The target is the transcriptional antiterminator Rof from Pseudomonadota.

Target sequence: MSDYVPITCVDHDRLELAVLKRRKLYLRLRDGDGWTELDVLPLDVYTQAGAEWLRVITDGGREITLRLDSILEFREI

Starting nanobody (both chains are numbered sequentially): QVQLQESGGGLVQAGGSLRLSCTTSGFTSSIRLVSWFRQAPGEEREFVGAINVSAGLIDYADSVKGRFTISRDNAKNTFYLQMNSLKTEDTAVYYCAASQKKLLYSRTEEDFGYWGQGTQVTVSS

Structure prediction before any mutation:
Amino acid sequence: MSDYVPITCVDHDRLELAVLKRRKLYLRLRDGDGWTELDVLPLDVYTQAGAEWLRVITDGGREITLRLDSILEFREI
Amino acid sequence: QVQLQESGGGLVQAGGSLRLSCTTSGFTSSIRLVSWFRQAPGEEREFVGAINVSAGLIDYADSVKGRFTISRDNAKNTFYLQMNSLKTEDTAVYYCAASQKKLLYSRTEEDFGYWGQGTQVTVSS
């Protein structure tokens, strides 16, 4: 996993707002040389260990934590 | 062809901290997931947490959330489990494991084809 590269302030604010409004998100996550898709409910955005993280619940009910720079694309659904 | 070696186990007082290391070698470029499991005497081995090295995703068991942190060394072959606020119930043999399966995440032992020998963590009151 590479060094963390911060996302834009605009995208960070949009993620924080989605947490506050309890908006589900479609995510496209980096996956090797490609990507994978998830629908999630974002629970929190926080800083830890020199990186920024999104804690989410997947449609299957699993709680996971995603590094923000691994999110290639997101939108409200 | 992947070898894993845990280190850093030992005796620590409750409320203390300990950092475990998992050093990977061999054909490591194909590793997708690195996980930590633990087993207390007479119990089944239980999932502690896992990191997806390509997707920036970490999965923690509920029992350790907020207390344990998984990270990776920038020198690239070592994964860490930082254990803070340790409790006597954290006493166990801790194993690191690796999977080359193309999974985003997994807590299932059978998905991990490579295992270390384990390192003992003992938390005294």

All structures and binding changes here are computed predictions, not measurements.

## Round 1

Is G56A+I58N+D59N better, worse or the same as the starting binder? In the binder's CDR2 loop, G56 and I58 form backbone hydrogen bonds with Rof's R67 and T65, while I58 and D59 lie against Rof's W53 and I64, respectively.

Worse, the model predicts, so the start remains the running best. No reliable bound structure emerges. Polar asparagine may cover Rof's W53 poorly, but the three effects cannot be separated.

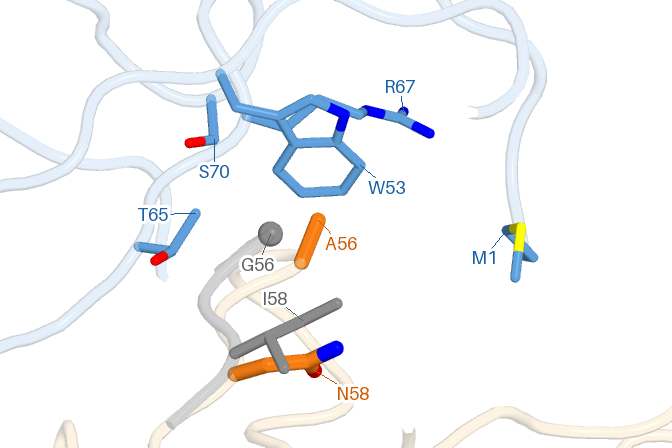
G56A+I58N near Rof's W53, T65 and R67, with old side chains gray, new ones orange and target residues blue. Only one of the repeated predictions is pictured each time, with dashes for its possible hydrogen bonds; the discussion ignores those that don't recur across predictions.

## Round 2

The binder's A55 hydrogen-bonds through its backbone to Rof's S70, and Y105, in CDR3, rests on Rof's R62. Is A55Y+Y105V expected to bind better or worse than the running best?

Far worse; predicted binding drops sharply. The complex cannot be modelled with confidence. Tyrosine may crowd position 55, and valine may be too short to reach Rof's R62.

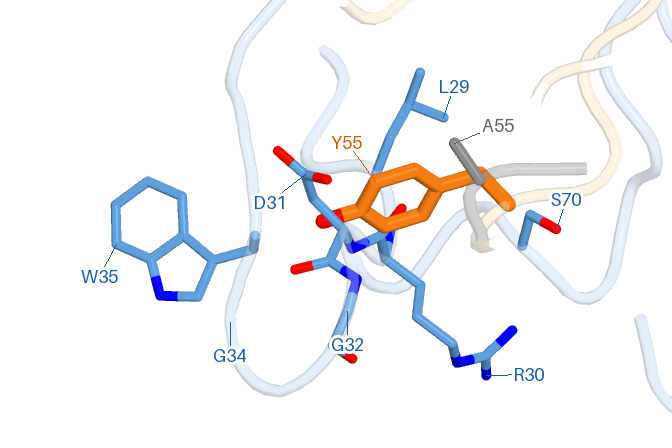
A55Y overlaid on the earlier pose, near Rof's L29, D31 and S70.

## Round 3

Does modelled binding survive S54R+G56A intact? In CDR2, S54 only grazes Rof's R30, D31 and G32, while G56 pairs with the backbone of Rof's R67.

Yes, predicted binding is about the same, and the running best stays. R54 meets Rof's D31, and A56 keeps the backbone bond while touching Rof's M1. The binder's L104 loses contact with Rof's T36, perhaps offsetting these gains. Glycine thus seems dispensable at 56.

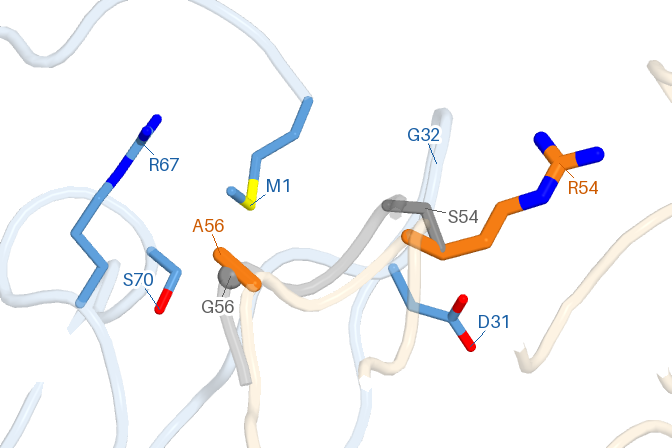
S54R+G56A beside Rof's M1, D31 and R67.

## Round 4

Is S54A+L104D predicted to bind more tightly or more loosely than the running best? S54 sits at the interface's edge, and L104 of CDR3 nestles against Rof's T36 and L38.

Far more loosely, by prediction, with no dependable pose. A likely cause is aspartate facing Rof's L38, since burying a charge against a nonpolar side chain is costly.

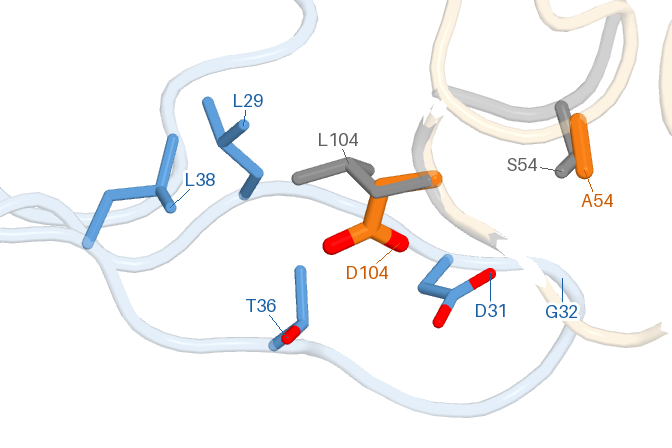
S54A+L104D overlaid on the earlier pose, near Rof's D31, T36 and L38.

## Round 5

The binder's V53 brushes Rof's M1, S54 skims Rof's R30 to G32, and Y105 leans on Rof's R62. How does V53L+S54K+Y105F compare with the running best?

It is predicted to be worse, and its placement is uncertain. Phenylalanine lacks tyrosine's hydroxyl and leucine branches differently from valine, but no contacts show which mutation matters.

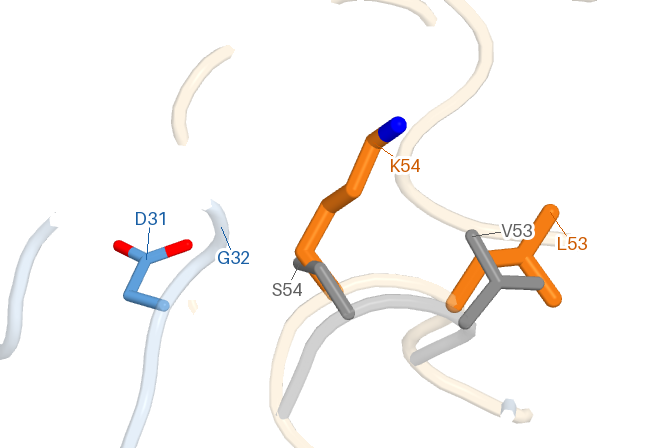
V53L+S54K with Rof's D31 and G32.

## Round 6

If I order S54K+A55V+I58L, should I expect better or worse binding? These CDR2 mutations replace the peripheral S54, the A55 bonded to Rof's S70, and the I58 that meets Rof's W53 and T65.

Neither; the prediction is about the same, and nothing is carried forward. V55 reaches Rof's L29 and D31, L58 preserves both of isoleucine's contacts, and K54 hardly engages. Leucine appears an adequate hydrophobic partner for the tryptophan.

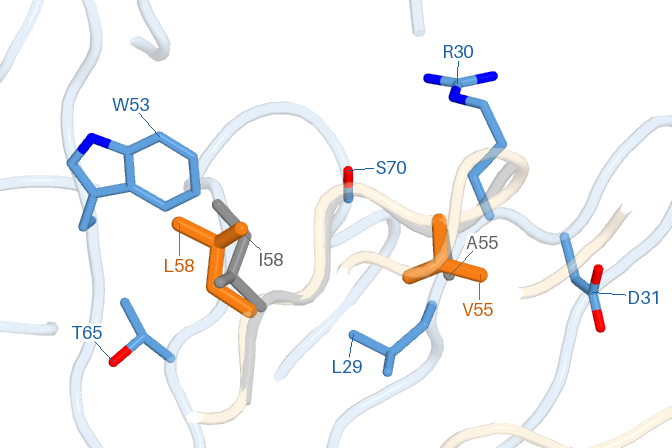
A55V+I58L with Rof's L29, D31, W53 and T65.

## Round 7

In CDR3, Y105 and R107 both lie against Rof's R62, with R107 bringing two positive charges close. Does predicted binding survive Y105W+R107Y intact?

No, it weakens greatly in the model, leaving no trustworthy structure. Removing the repulsion might be outweighed by the difficulty of fitting two large rings around one arginine.

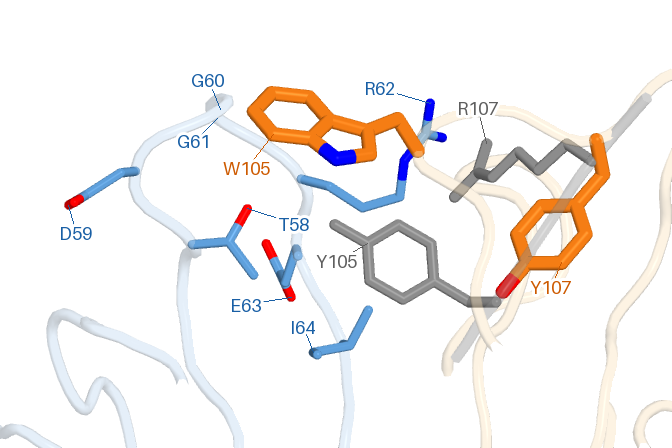
Y105W+R107Y overlaid on the earlier pose, near Rof's T58, R62 and I64.

## Round 8

Is V53I+A55V+I58L expected to hold Rof more tightly or more loosely? In the running best, V53 grazes Rof's M1, A55 bonds to its S70, and I58 meets its W53 and T65.

More tightly, the model says, and this becomes the running best. V55 and L58 make the contacts seen in round 6, and I53 still only brushes Rof's M1. Elsewhere, the binder's Y105 gains Rof's I64, while framework N74 loses a hydrogen bond to Rof's D3. The difference from round 6 lies at positions 53 and 54, whose faint contacts do not explain the gain.

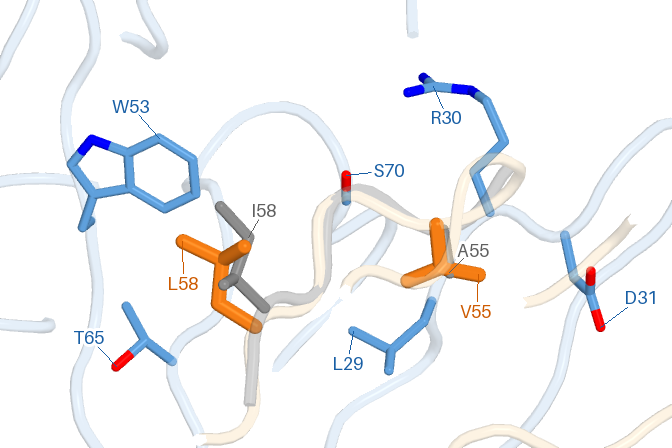
A55V+I58L beside Rof's L29, D31, W53 and S70.

## Round 9

Is S54Y+D59L better, worse or the same as the running best? The binder's S54 lies loosely by Rof's R30 to G32, and D59 contacts Rof's I64.

Far worse, by prediction, and no convincing complex forms. Leucine might suit Rof's I64, but it removes a negative charge near Rof's R62. Tyrosine's bulk at 54 could also contribute.

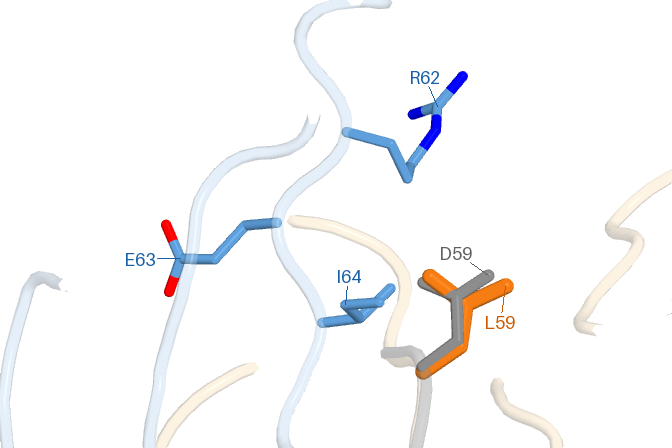
D59L overlaid on the earlier pose, near Rof's R62, E63 and I64.

## Round 10

The binder's V55 now touches Rof's L29 and D31, and Y105 touches Rof's T58, R62 and I64. Is V55L+Y105H predicted to bind better or worse?

Much worse; computed binding falls steeply, and the pose is unresolved. As in round 2, position 55 grows while 105 shrinks, so crowding, lost packing or both could be responsible.

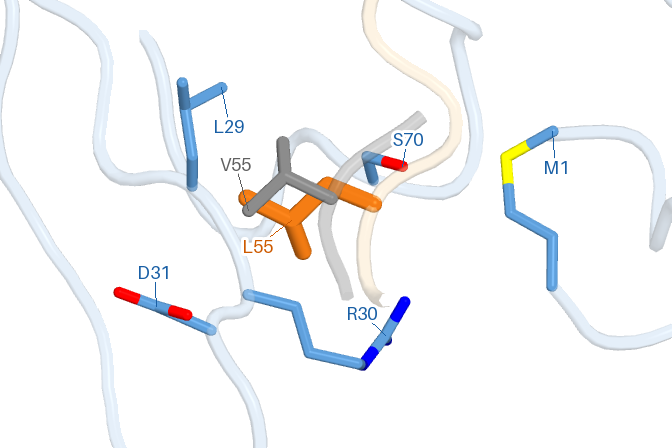
V55L overlaid on the earlier pose, near Rof's L29, D31 and S70.

## Round 11

Does computed binding survive G56N+L103Q intact? G56 offers Rof's R67 only a backbone hydrogen bond, and L103 in CDR3 has no lasting contact with the target.

Yes, and it improves greatly in the model, giving a new running best. N56 keeps the backbone bond and adds packing against Rof's R67, a plausible source of the gain. Q103 remains unengaged, though an indirect benefit from its polarity cannot be excluded.

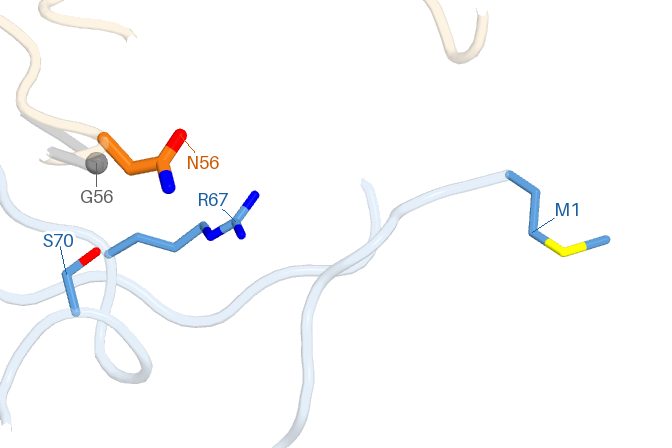
G56N with Rof's M1, R67 and S70.

## Round 12

R32 in the binder's CDR1 forms a salt bridge with Rof's D31, and R107 rests beside Rof's R62. Is R32P+R107I expected to bind more tightly or more loosely?

Much more loosely, the model predicts, without settling on a structure. Proline cannot make the salt bridge and may distort CDR1. As in round 7, removing the like charge at 107 does not rescue the pair.

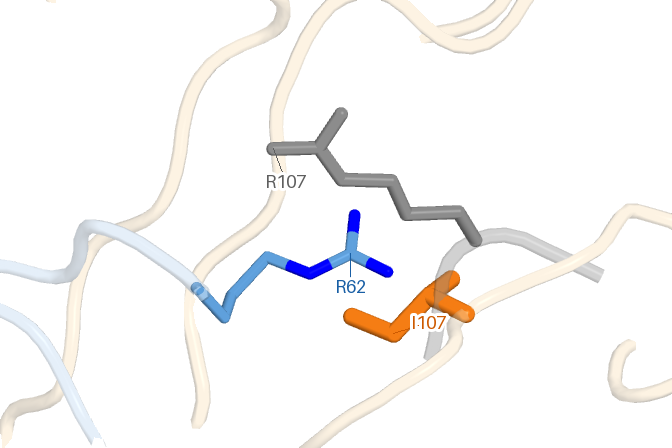
R107I overlaid on the earlier pose, beside Rof's R62.

## Round 13

Where does S54D+L58E stand against the running best? S54 lightly touches Rof's R30 to G32, while L58 covers Rof's W53 and pairs with its T65 backbone.

Far below it in predicted binding. D54 sits near Rof's D31, where like charges probably repel. E58 keeps leucine's contacts but presses a carboxylate against tryptophan, likely at the cost of shedding water. The binder's N56 gains contacts with Rof's M1 and S70, which fail to compensate.

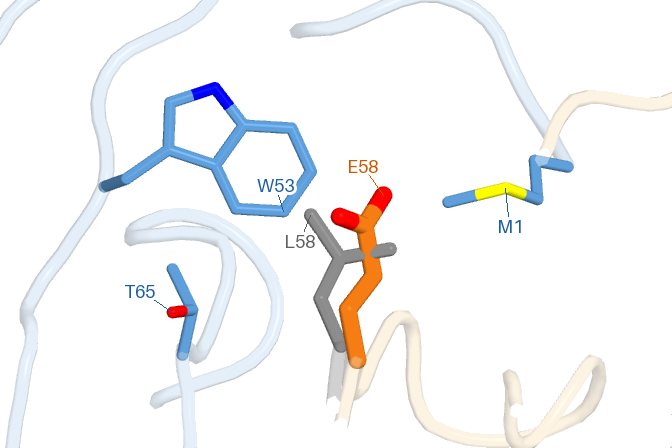
L58E with Rof's M1, W53 and T65.

## Round 14

In CDR3, L104 lies on Rof's T36 and L38, and Y105 on Rof's R62 and I64. Should I expect L104D+Y105F to bind better or worse?

Far worse; modelled binding drops heavily, with no reliable pose. Both variants carrying L104D fare very poorly, suggesting this patch needs a hydrophobic partner, although Y105F also appears in the lower-ranked variant of round 5.

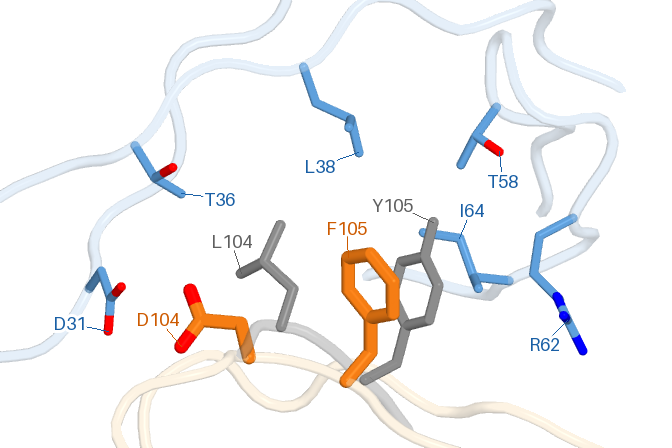
L104D+Y105F overlaid on the earlier pose, near Rof's T36, L38, R62 and I64.

## Round 15

Does modelled binding come through S54N+N56S+Y105N intact? S54 skims Rof's R30 to G32, N56 holds its R67, and Y105 spans its R62 and I64.

No, it is predicted to weaken severely. N54 meets Rof's D31 and S56 retains Rof's R67, but N105 scarcely reaches either of tyrosine's partners. Framework K65 also loses its packing against Rof's E63. The missing ring is the likeliest cause, though it is not isolated.

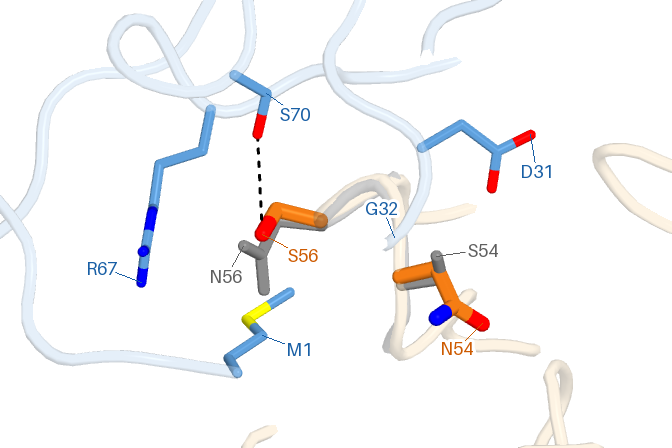
S54N+N56S with Rof's M1, D31 and R67.

## Round 16

S54 has only glancing contact with Rof's R30 to G32, while V55 touches Rof's L29 and D31 and bonds to its S70. Is S54K+V55A predicted to bind more tightly or more loosely?

More tightly, by prediction, and it becomes the running best. K54 settles against Rof's G32, forming a hydrogen bond between their backbones, and A55 keeps Rof's L29 and S70. The binder's N56 adds a bond to Rof's S70, and L104 reaches Rof's L29. Lysine hardly engages next to V55 in round 6, so the smaller alanine may let the loop approach more closely.

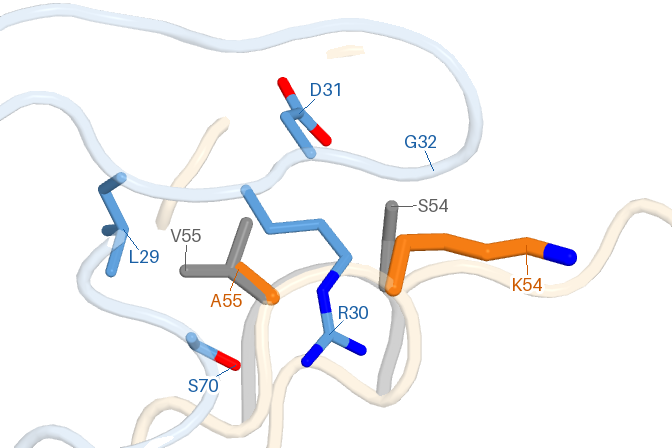
S54K+V55A with Rof's L29, D31, G32 and S70.

## Round 17

Is R32Y+K54Q better, worse or the same as the running best? The binder's R32 makes the salt bridge to Rof's D31, and K54 bonds to Rof's G32.

Worse, according to the model. Y32 only grazes Rof's D31, and Q54 touches Rof's G32 without the backbone bond. Losing two positive charges near an aspartate probably costs attraction as well.

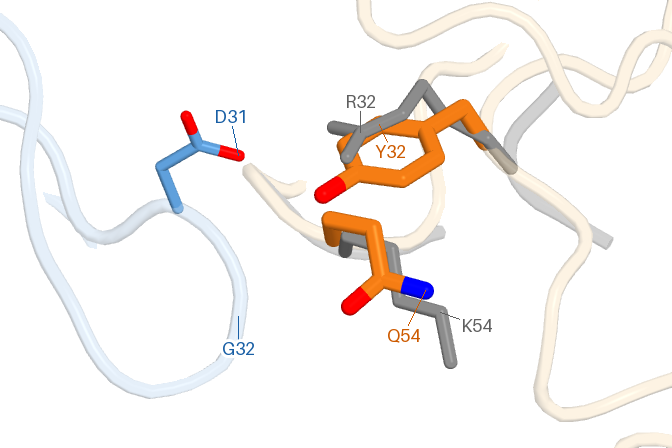
R32Y+K54Q with Rof's D31 and G32.

## Round 18

The binder's N56 engages Rof's R67 and S70, and L58 engages Rof's W53 and T65. Is N56Y+L58W expected to bind better or worse than the running best?

Worse; predicted binding drops. Both backbone bonds persist, W58 meets Rof's W53, and Y56 spreads across Rof's R30, R67, D69 and S70 but lacks asparagine's hydrogen bond to S70. The binder's A55 and L104 lose Rof's L29, and K65 loses packing with Rof's E63. The larger rings may push neighboring contacts apart.

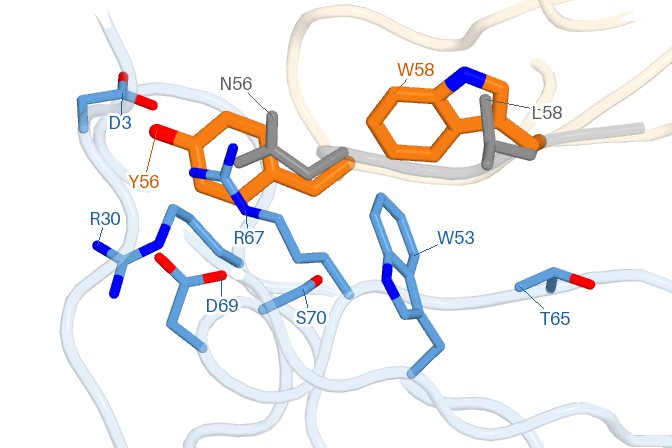
N56Y+L58W with Rof's R30, W53, R67, D69 and S70.

## The best design and what Rof favors

The best design overall comes from round 16: QVQLQESGGGLVQAGGSLRLSCTTSGFTSSIRLVSWFRQAPGEEREFVGAINIKANLLDYADSVKGRFTISRDNAKNTFYLQMNSLKTEDTAVYYCAASQKKQLYSRTEEDFGYWGQGTQVTVSS

It carries V53I+S54K+G56N+I58L+L103Q and is predicted to bind far better than the start, with a confidently modelled interface.

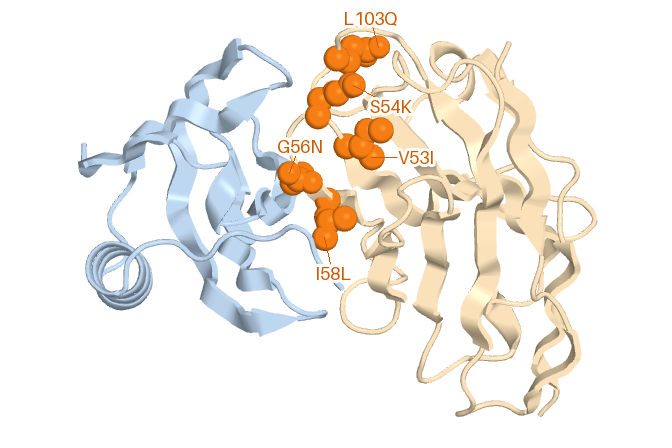
The final complex, with Rof pale blue, the binder pale orange and side chains that differ from the start as orange spheres.

The predictions favor a CDR2 that pairs its backbone with Rof's, joining binder positions 54, 56 and 58 to Rof's G32, R67 and T65. Since mutations always come in groups, side-chain preferences are inferences. They point to lysine at 54 beside a small residue at 55, asparagine at 56 to reach Rof's R67 and S70, and leucine or isoleucine at 58 against Rof's W53. The binder's L57, never varied, covers Rof's I64 and L66.

In CDR3, they favor hydrophobic leucine at 104 for Rof's L29, T36 and L38, and tyrosine at 105 for Rof's R62 and I64. Every variant replacing either ranks lower. Salt bridges complete the interface, from the binder's R32, D59, K65 and K76 to Rof's D31, R62, E63 and D3, respectively.

The predictions disfavor acidic residues at 54, 58 and 104, bulky ones at 55, large rings at 56 and 58 together, and the loss of the binder's R32 or D59. They also give no support for replacing R107, despite the like charge it faces on Rof.